An arginine juts from a helix of bacterial elongation factor Ts, offering a positive charge beside a patch of hydrophobic side chains. That surface is the target of an 80-residue minibinder.

Target sequence: MSFNINDIKKLREETGAGVLEVKQALENAEGDYEKAKAELMKKVAAKAAKKADRVTKDGLVESYIHAGGKVGSLVTLACETDFVAKTDDFKKLAHEVAMQVCTEEFENVDELLNSEYIRDPGKKIKDLIDEVVAKVGEKVEIREFTKFNVRA

Starting binder: PSPALVRGTIAAFEREVRRAEEHPVKSPREAEEAERTGRIMDDSIVALMYAGASKRTIVRLLSLFARRQRLVDAQVARLQ

Structure prediction before any mutation:
Amino acid sequence: MSFNINDIKKLREETGAGVLEVKQALENAEGDYEKAKAELMKKVAAKAAKKADRVTKDGLVESYIHAGGKVGSLVTLACETDFVAKTDDFKKLAHEVAMQVCTEEFENVDELLNSEYIRDPGKKIKDLIDEVVAKVGEKVEIREFTKFNVRA
Amino acid sequence: PSPALVRGTIAAFEREVRRAEEHPVKSPREAEEAERTGRIMDDSIVALMYAGASKRTIVRLLSLFARRQRLVDAQVARLQ
Repeated sequence: MSFNINDIKKLREETGAGVLEVKQALENAEGDYEKAKAELMKKVAAKAAKKADRVTKDGLVESYIHAGGKVGSLVTLACETDFVAKTDDFKKLAHEVAMQVCTEEFENVDELLNSEYIRDPGKKIKDLIDEVVAKVGEKVEIREFTKFNVRA
Repeated sequence: PSPALVRGTIAAFEREVRRAEEHPVKSPREAEEAERTGRIMDDSIVALMYAGASKRTIVRLLSLFARRQRLVDAQVARLQ
């Protein structure tokens, strides 16, 4: 059975899983893309959970301003090293989380993590974090956030 | 991609297989270094996929990488 390079590239990008894991997941699913993706996301989440005890010493404070200045947010996204903090993957994640904070009132980090990602409701914010952890190999966590609204 | 880049990448993957055979992972620090090297190898395969490398080249690199990962995974498992 020949493998599909385009499916491998696409799944690796969407899940953060390694190329061998992606190839195996596609084989296990007999080419069923969505089944392979679901398998990969379970493995990616499990690997992220194994990093729970790691210490995050670096990160990024990111802001987002929406609606012509009527709504805004600040988020601290943490990682283990300065190297990861400077990557495009980490910076993009910080931006997306800051934007998500503006979408509704979250009481705590767990509620934010379990919220449906506004750009792709089939995903949670936790899934985005797990994908980046898979890509960069370090613990990544939301440390704190705040939202401001002129109409509060 | 250039034939020189393809040959160089294959040679680098072959060296990593030999390294895994001759210098087994023995500590958590070595496991972290092996994980970083594995990410570089993974990235190299994907970069060649985007560069249009032949399927034969990609299959060979995947085979070498799989062999290296089997060795490293077994060595890391012995640590815990």

All structures and effects here come from a model that predicts the complex and rates its interface, and none has been confirmed by experiment.

The arginine is target R12. In the starting binder, helix 2 meets it with D42, D43 and V46, while helix 3 lies against target F3, V19 and L20. Each design is built on the reference, meaning the best binder so far, and compared with it. The starting binder is the first reference.

V46K/Y50E is predicted to weaken binding sharply. Binder V46 rests against target R12 and V19, whereas lysine loses V19 and brings a positive charge close to R12, where repulsion is plausible. E50 also gives up the tyrosine's contact with target K9, so either edit could contribute.

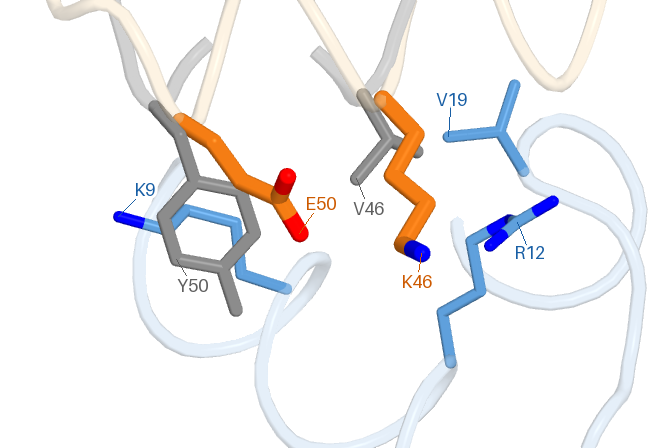
V46K/Y50E beside target K9, R12 and V19, with old side chains in gray, new ones in orange and target residues in blue. Only one of the repeated predictions is pictured each time, with dashes for its possible hydrogen bonds; the text goes by what most predictions agree on, which may be fewer bonds.

R39S/F65W is much less likely to bind, by the model. In the reference, binder R39 hydrogen-bonds to the backbone of target K135 and touches V136, while binder F65 covers target V19 and L20. The model cannot place the variant reliably, so there are no new contacts to explain the loss.

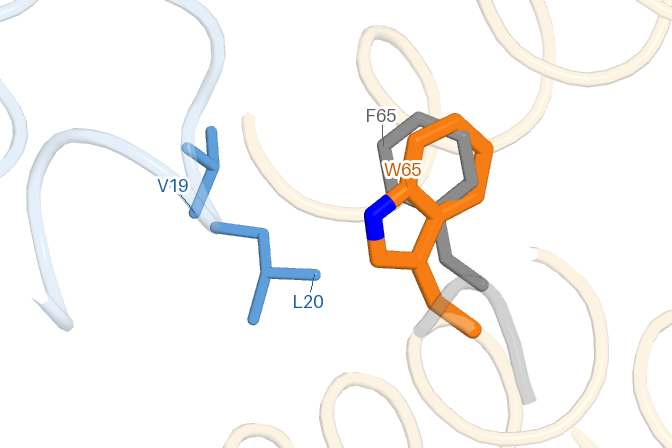
F65W with target V19 and L20.

D42E/D43E is predicted to weaken binding. Both acids keep their charge and grow by one carbon. E42 preserves the salt bridge to target R12 and the hydrogen bond to the V19 backbone, but E43 no longer pairs with R12, and binder K55 leaves target F3. Side-chain length seems to matter along with charge.

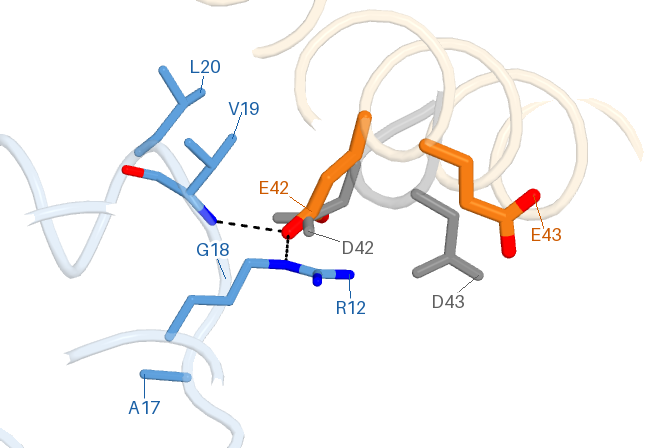
D42E/D43E with target R12, G18 and V19.

R39L/Y50S is more likely to bind, by the model, and becomes the reference. Leucine gives up the arginine's hydrogen bond and only grazes the target around V136, while serine replaces the ring's contact with target K9 with a hydrogen bond. Binder E35 also gains salt bridges to target K51 and R54. Removing a positive neighbor may free E35 to pair this way, though the two edits cannot be separated.

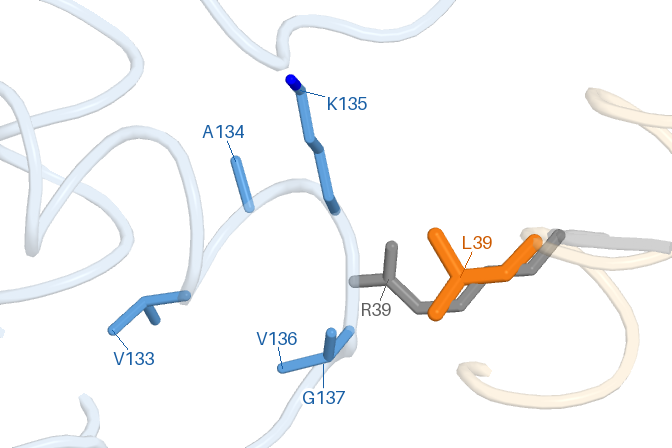
R39L with target A134, K135, V136 and G137.

With E35L/V46A, predicted binding weakens greatly. Leucine cannot form E35's salt bridges to target K51 and R54, and merely brushes V136. Alanine at 46 still touches target R12, which makes the lost charge pairs the likelier cause, although the smaller side chain may cost something too.

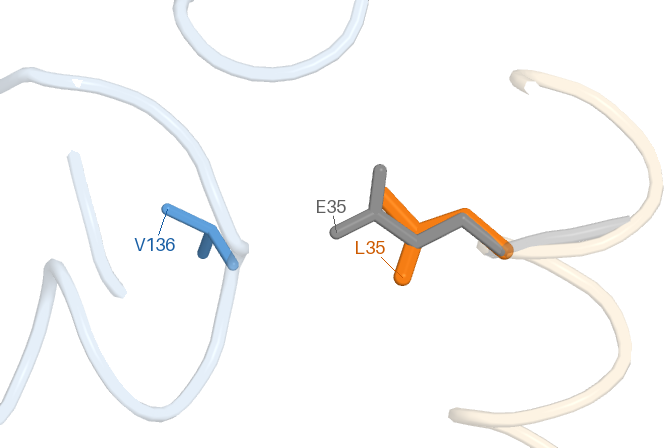
E35L near target V136, with the old binder overlaid on the new pose.

M49K/K55V makes the binder far less likely to bind, by the model. Binder M49 normally lies against target I5 and K9, and binder K55 against target F3. The variant has no dependable placement. One possibility is that a lysine at 49 sits poorly between a hydrophobic residue and another lysine.

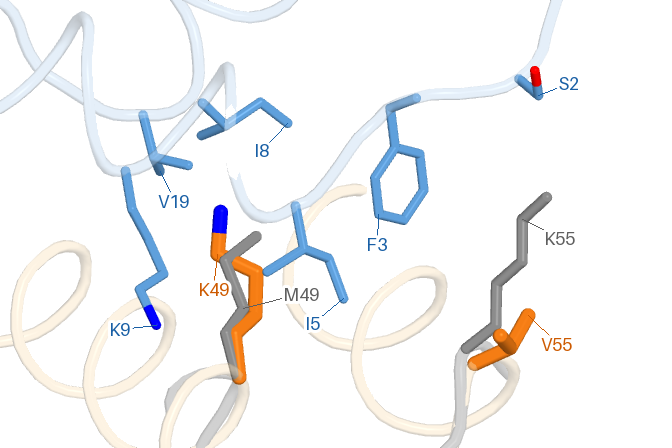
M49K/K55V overlaid on the earlier pose, with target F3, I5, I8 and K9.

E35D/D42S is predicted to weaken binding substantially. The shorter D35 loses the salt bridges to target K51 and R54. S42 keeps the hydrogen bond to the backbone of target V19, but drops the R12 salt bridge and the close fit against G18 and V19. Losing charge pairs at both places probably explains the decline.

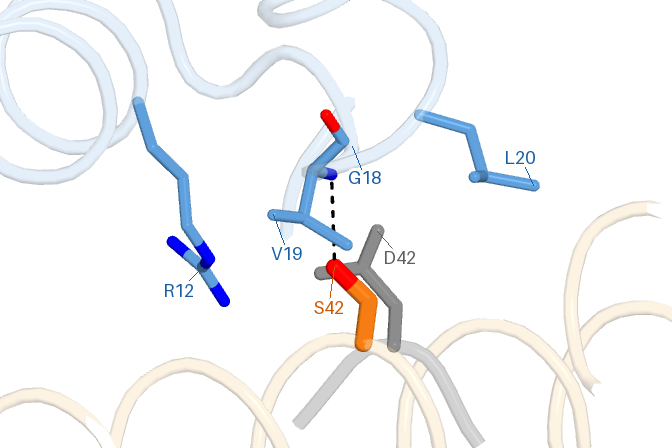
D42S with target R12, G18 and V19.

E32D/V46Q leaves predicted binding about the same, and the reference stands. Binder D32 picks up a salt bridge to target R54 as binder E35 loses its own, which looks like an even trade. Q46 lies against target R12 as valine does. A new salt bridge between binder R36 and target E138 brings no evident net gain.

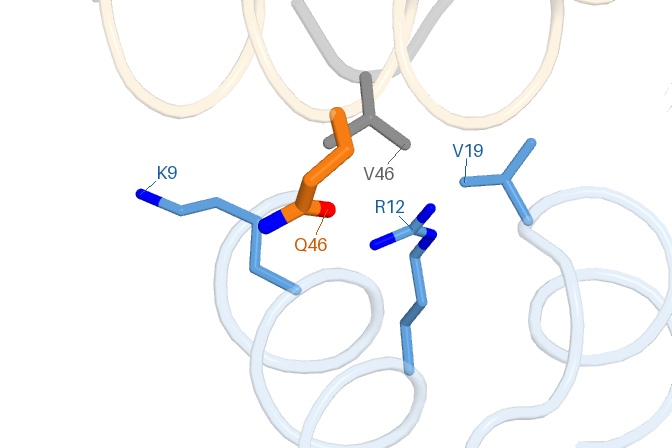
V46Q with target K9, R12 and V19.

E35I/I45H is much less likely to bind, by the model. Isoleucine removes the acid that pairs with target K51 and R54, and histidine puts a polar ring where binder I45 skims target V19. The predicted complex is too uncertain to show what either new residue does.

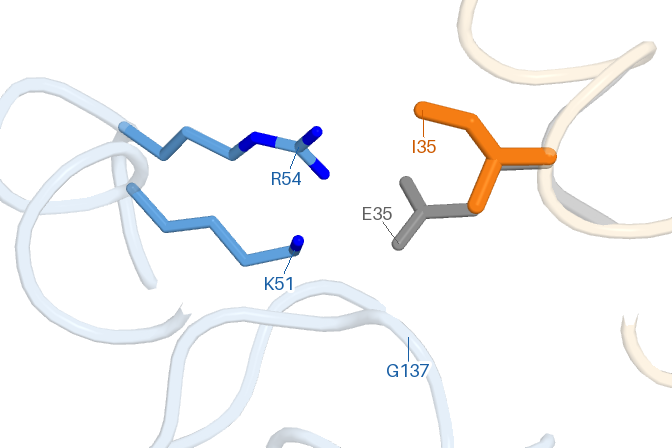
E35I overlaid on the earlier pose, with target K51, R54 and G137.

D43Y/L62A brings a large drop in predicted binding. Tyrosine trades D43's salt bridge with target R12 for a glancing contact. Binder L62 spans target F3 and V19, while alanine reaches neither and hardly meets L20. The design loses both a charge pair and hydrophobic contact, and either may matter.

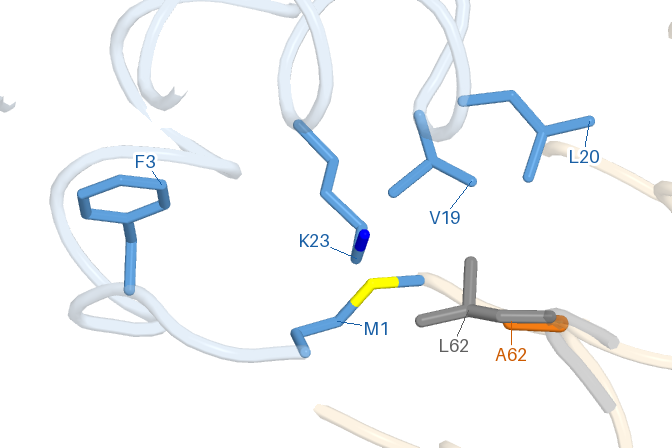
L62A with target F3, V19 and L20.

S50D/V59A is predicted to strengthen binding, and both edits join L39 in the new reference. Aspartate turns the serine's hydrogen bond with target K9 into a salt bridge, while alanine keeps the valine's contact with target F3. The added charge pair is the natural explanation, but neither edit is tested alone. Glutamate at 50 makes no lasting contact in the earlier V46K/Y50E design, so length or surroundings probably count too.

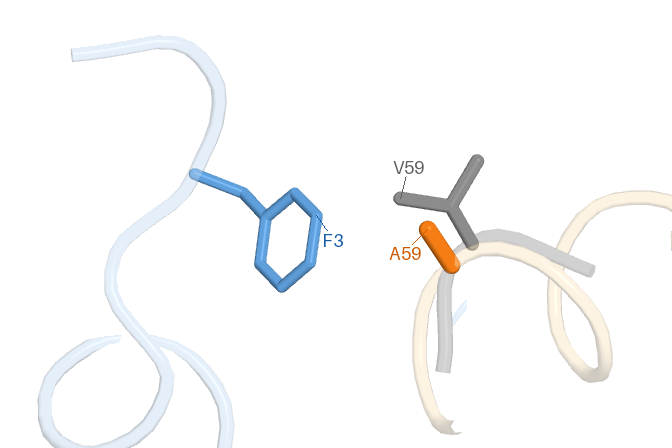
V59A with target F3.

E35D/I45Y is less likely to bind, by the model. D35 again fails to engage target K51 and R54, although binder E32 steps in at R54. Tyrosine keeps I45's contact with target V19, yet binder K55 and I58 come away from target F3. The shorter acid, a shift caused by the larger ring, or both could be responsible.

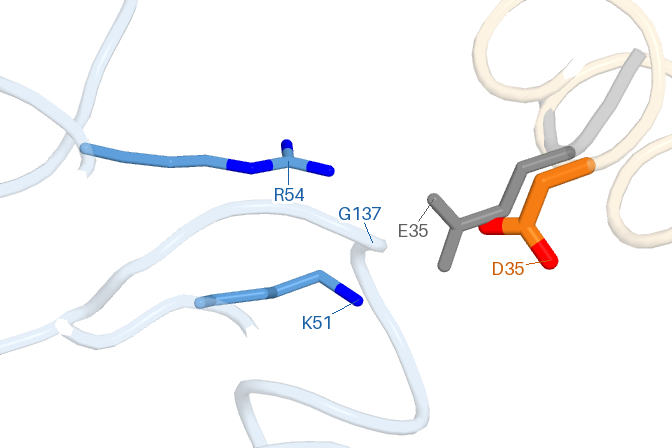
E35D with target K51, R54 and G137.

L39E/D50I is predicted to weaken binding severely. In the current reference, binder L39 sits against target V136, whereas glutamate finds no stable partner. Isoleucine at 50 forfeits the salt bridge to target K9, and binder E35 loses target K51. The chemistry appears mismatched at both positions, with a charge by the valine and a hydrocarbon by the lysine.

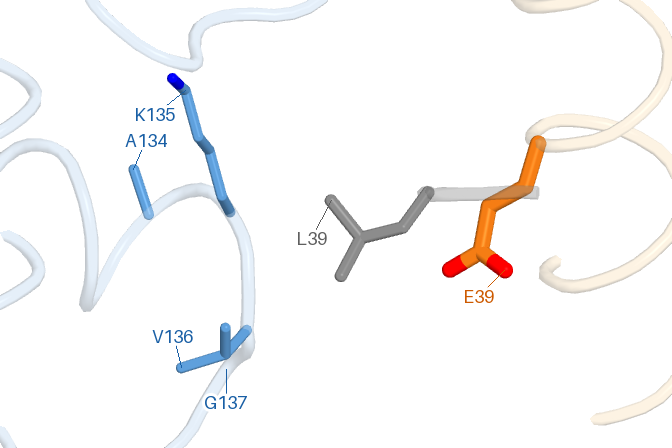
L39E with target K135, V136 and G137.

E35R/M49L leaves the binder far less likely to bind, by the model. R35 hydrogen-bonds to the backbone of target V136, but the reversed charge ends the salt bridges to K51 and R54. Leucine at 49 keeps target I5 and loses K9, and binder K55 and I58 detach from target F3. The new hydrogen bond apparently cannot offset these losses.

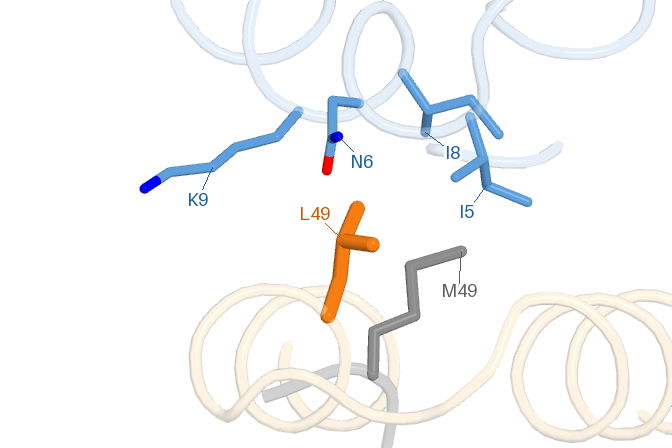
M49L with target I5, I8 and K9.

D43W/M49Y is predicted to weaken binding. Tyrosine retains the methionine's contacts with target I5 and K9 and adds a hydrogen bond to N6. Tryptophan, however, cannot replace D43's salt bridge to target R12. That loss may be the main cost, along with reduced contact from binder K55 and A59 to target F3.

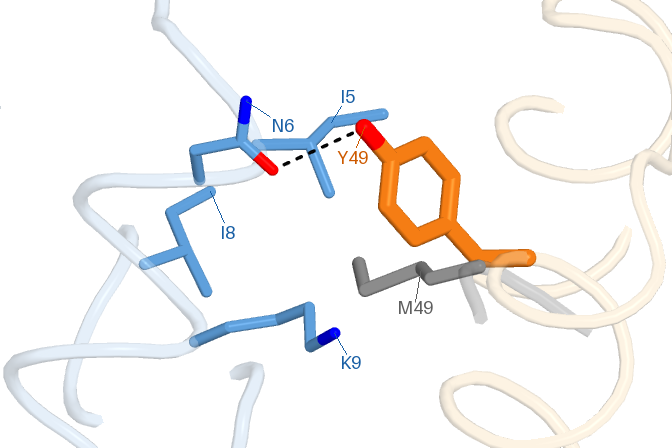
M49Y with target I5, N6 and K9.

V46Q/K55Y is less likely to bind, by the model. Q46 still touches target R12, and Y55 preserves both the lysine's contact with target F3 and its hydrogen bond to that backbone, so the contacts do not explain the result. V46Q also appears in an earlier neutral design, which casts some suspicion on K55Y without isolating it.

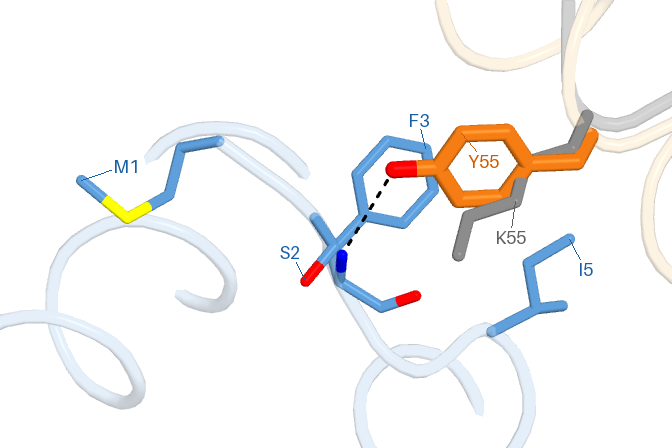
K55Y with target S2, F3 and I5.

With E35G/M49N, the model predicts much weaker binding. Glycine has no side chain to offer target K51 and R54, and it tends to destabilize helices. The short, polar asparagine stays against target I5 but loses the methionine's contact with K9. Both edits plausibly contribute.

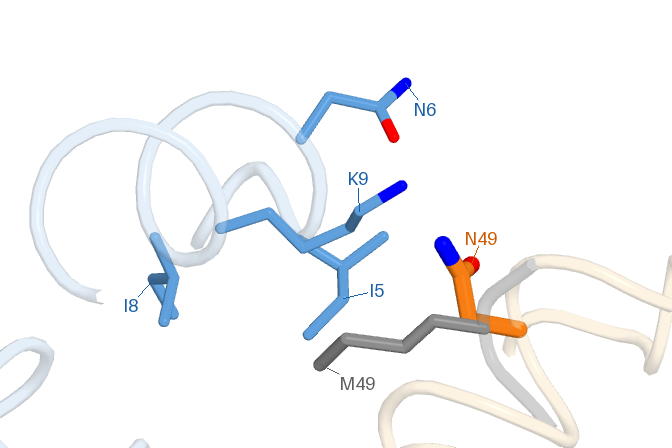
M49N with target I5, I8 and K9.

The best design overall carries R39L/Y50D/V59A relative to the starting binder. By the model, it is more likely to bind than the start, and its interface is predicted with confidence.

Final binder: PSPALVRGTIAAFEREVRRAEEHPVKSPREAEEAERTGLIMDDSIVALMDAGASKRTIARLLSLFARRQRLVDAQVARLQ

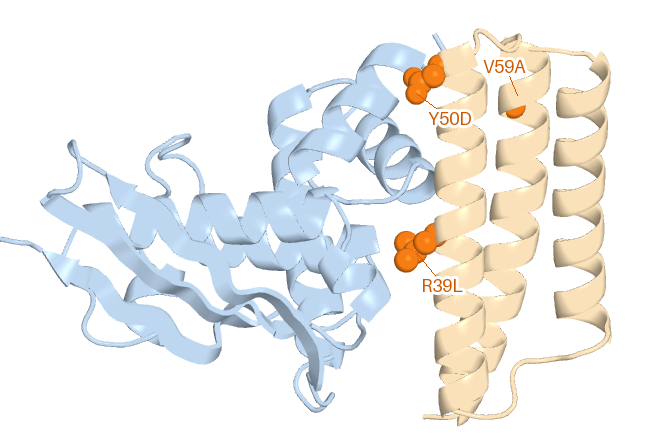
The final complex, with the target in pale blue, the binder in pale orange and side chains that differ from the start as orange spheres.

For this target, the predictions favor a row of acids along binder helix 2: E35 for target K51 and R54, D42 and D43 for target R12, and D50 for target K9. Reach appears important, since glutamate makes the salt bridges at 35 where aspartate does not, and the reverse holds at 43.

Around these charges, they favor hydrophobic contact: binder L39 at target V136, I45 at V19, M49 across I5 and K9, L62 across F3 and V19, and F65 across V19 and L20. Binder K55, I58 and a small A59 gather around target F3. Position 46 seems to suit an uncharged side chain such as valine against target R12.

Because the edits come in pairs, these preferences remain inferences. The predictions argue against placing positive charge near the target's basic residues, replacing the paired acids with uncharged side chains, and putting charged or much smaller residues at binder positions 39, 49 or 62.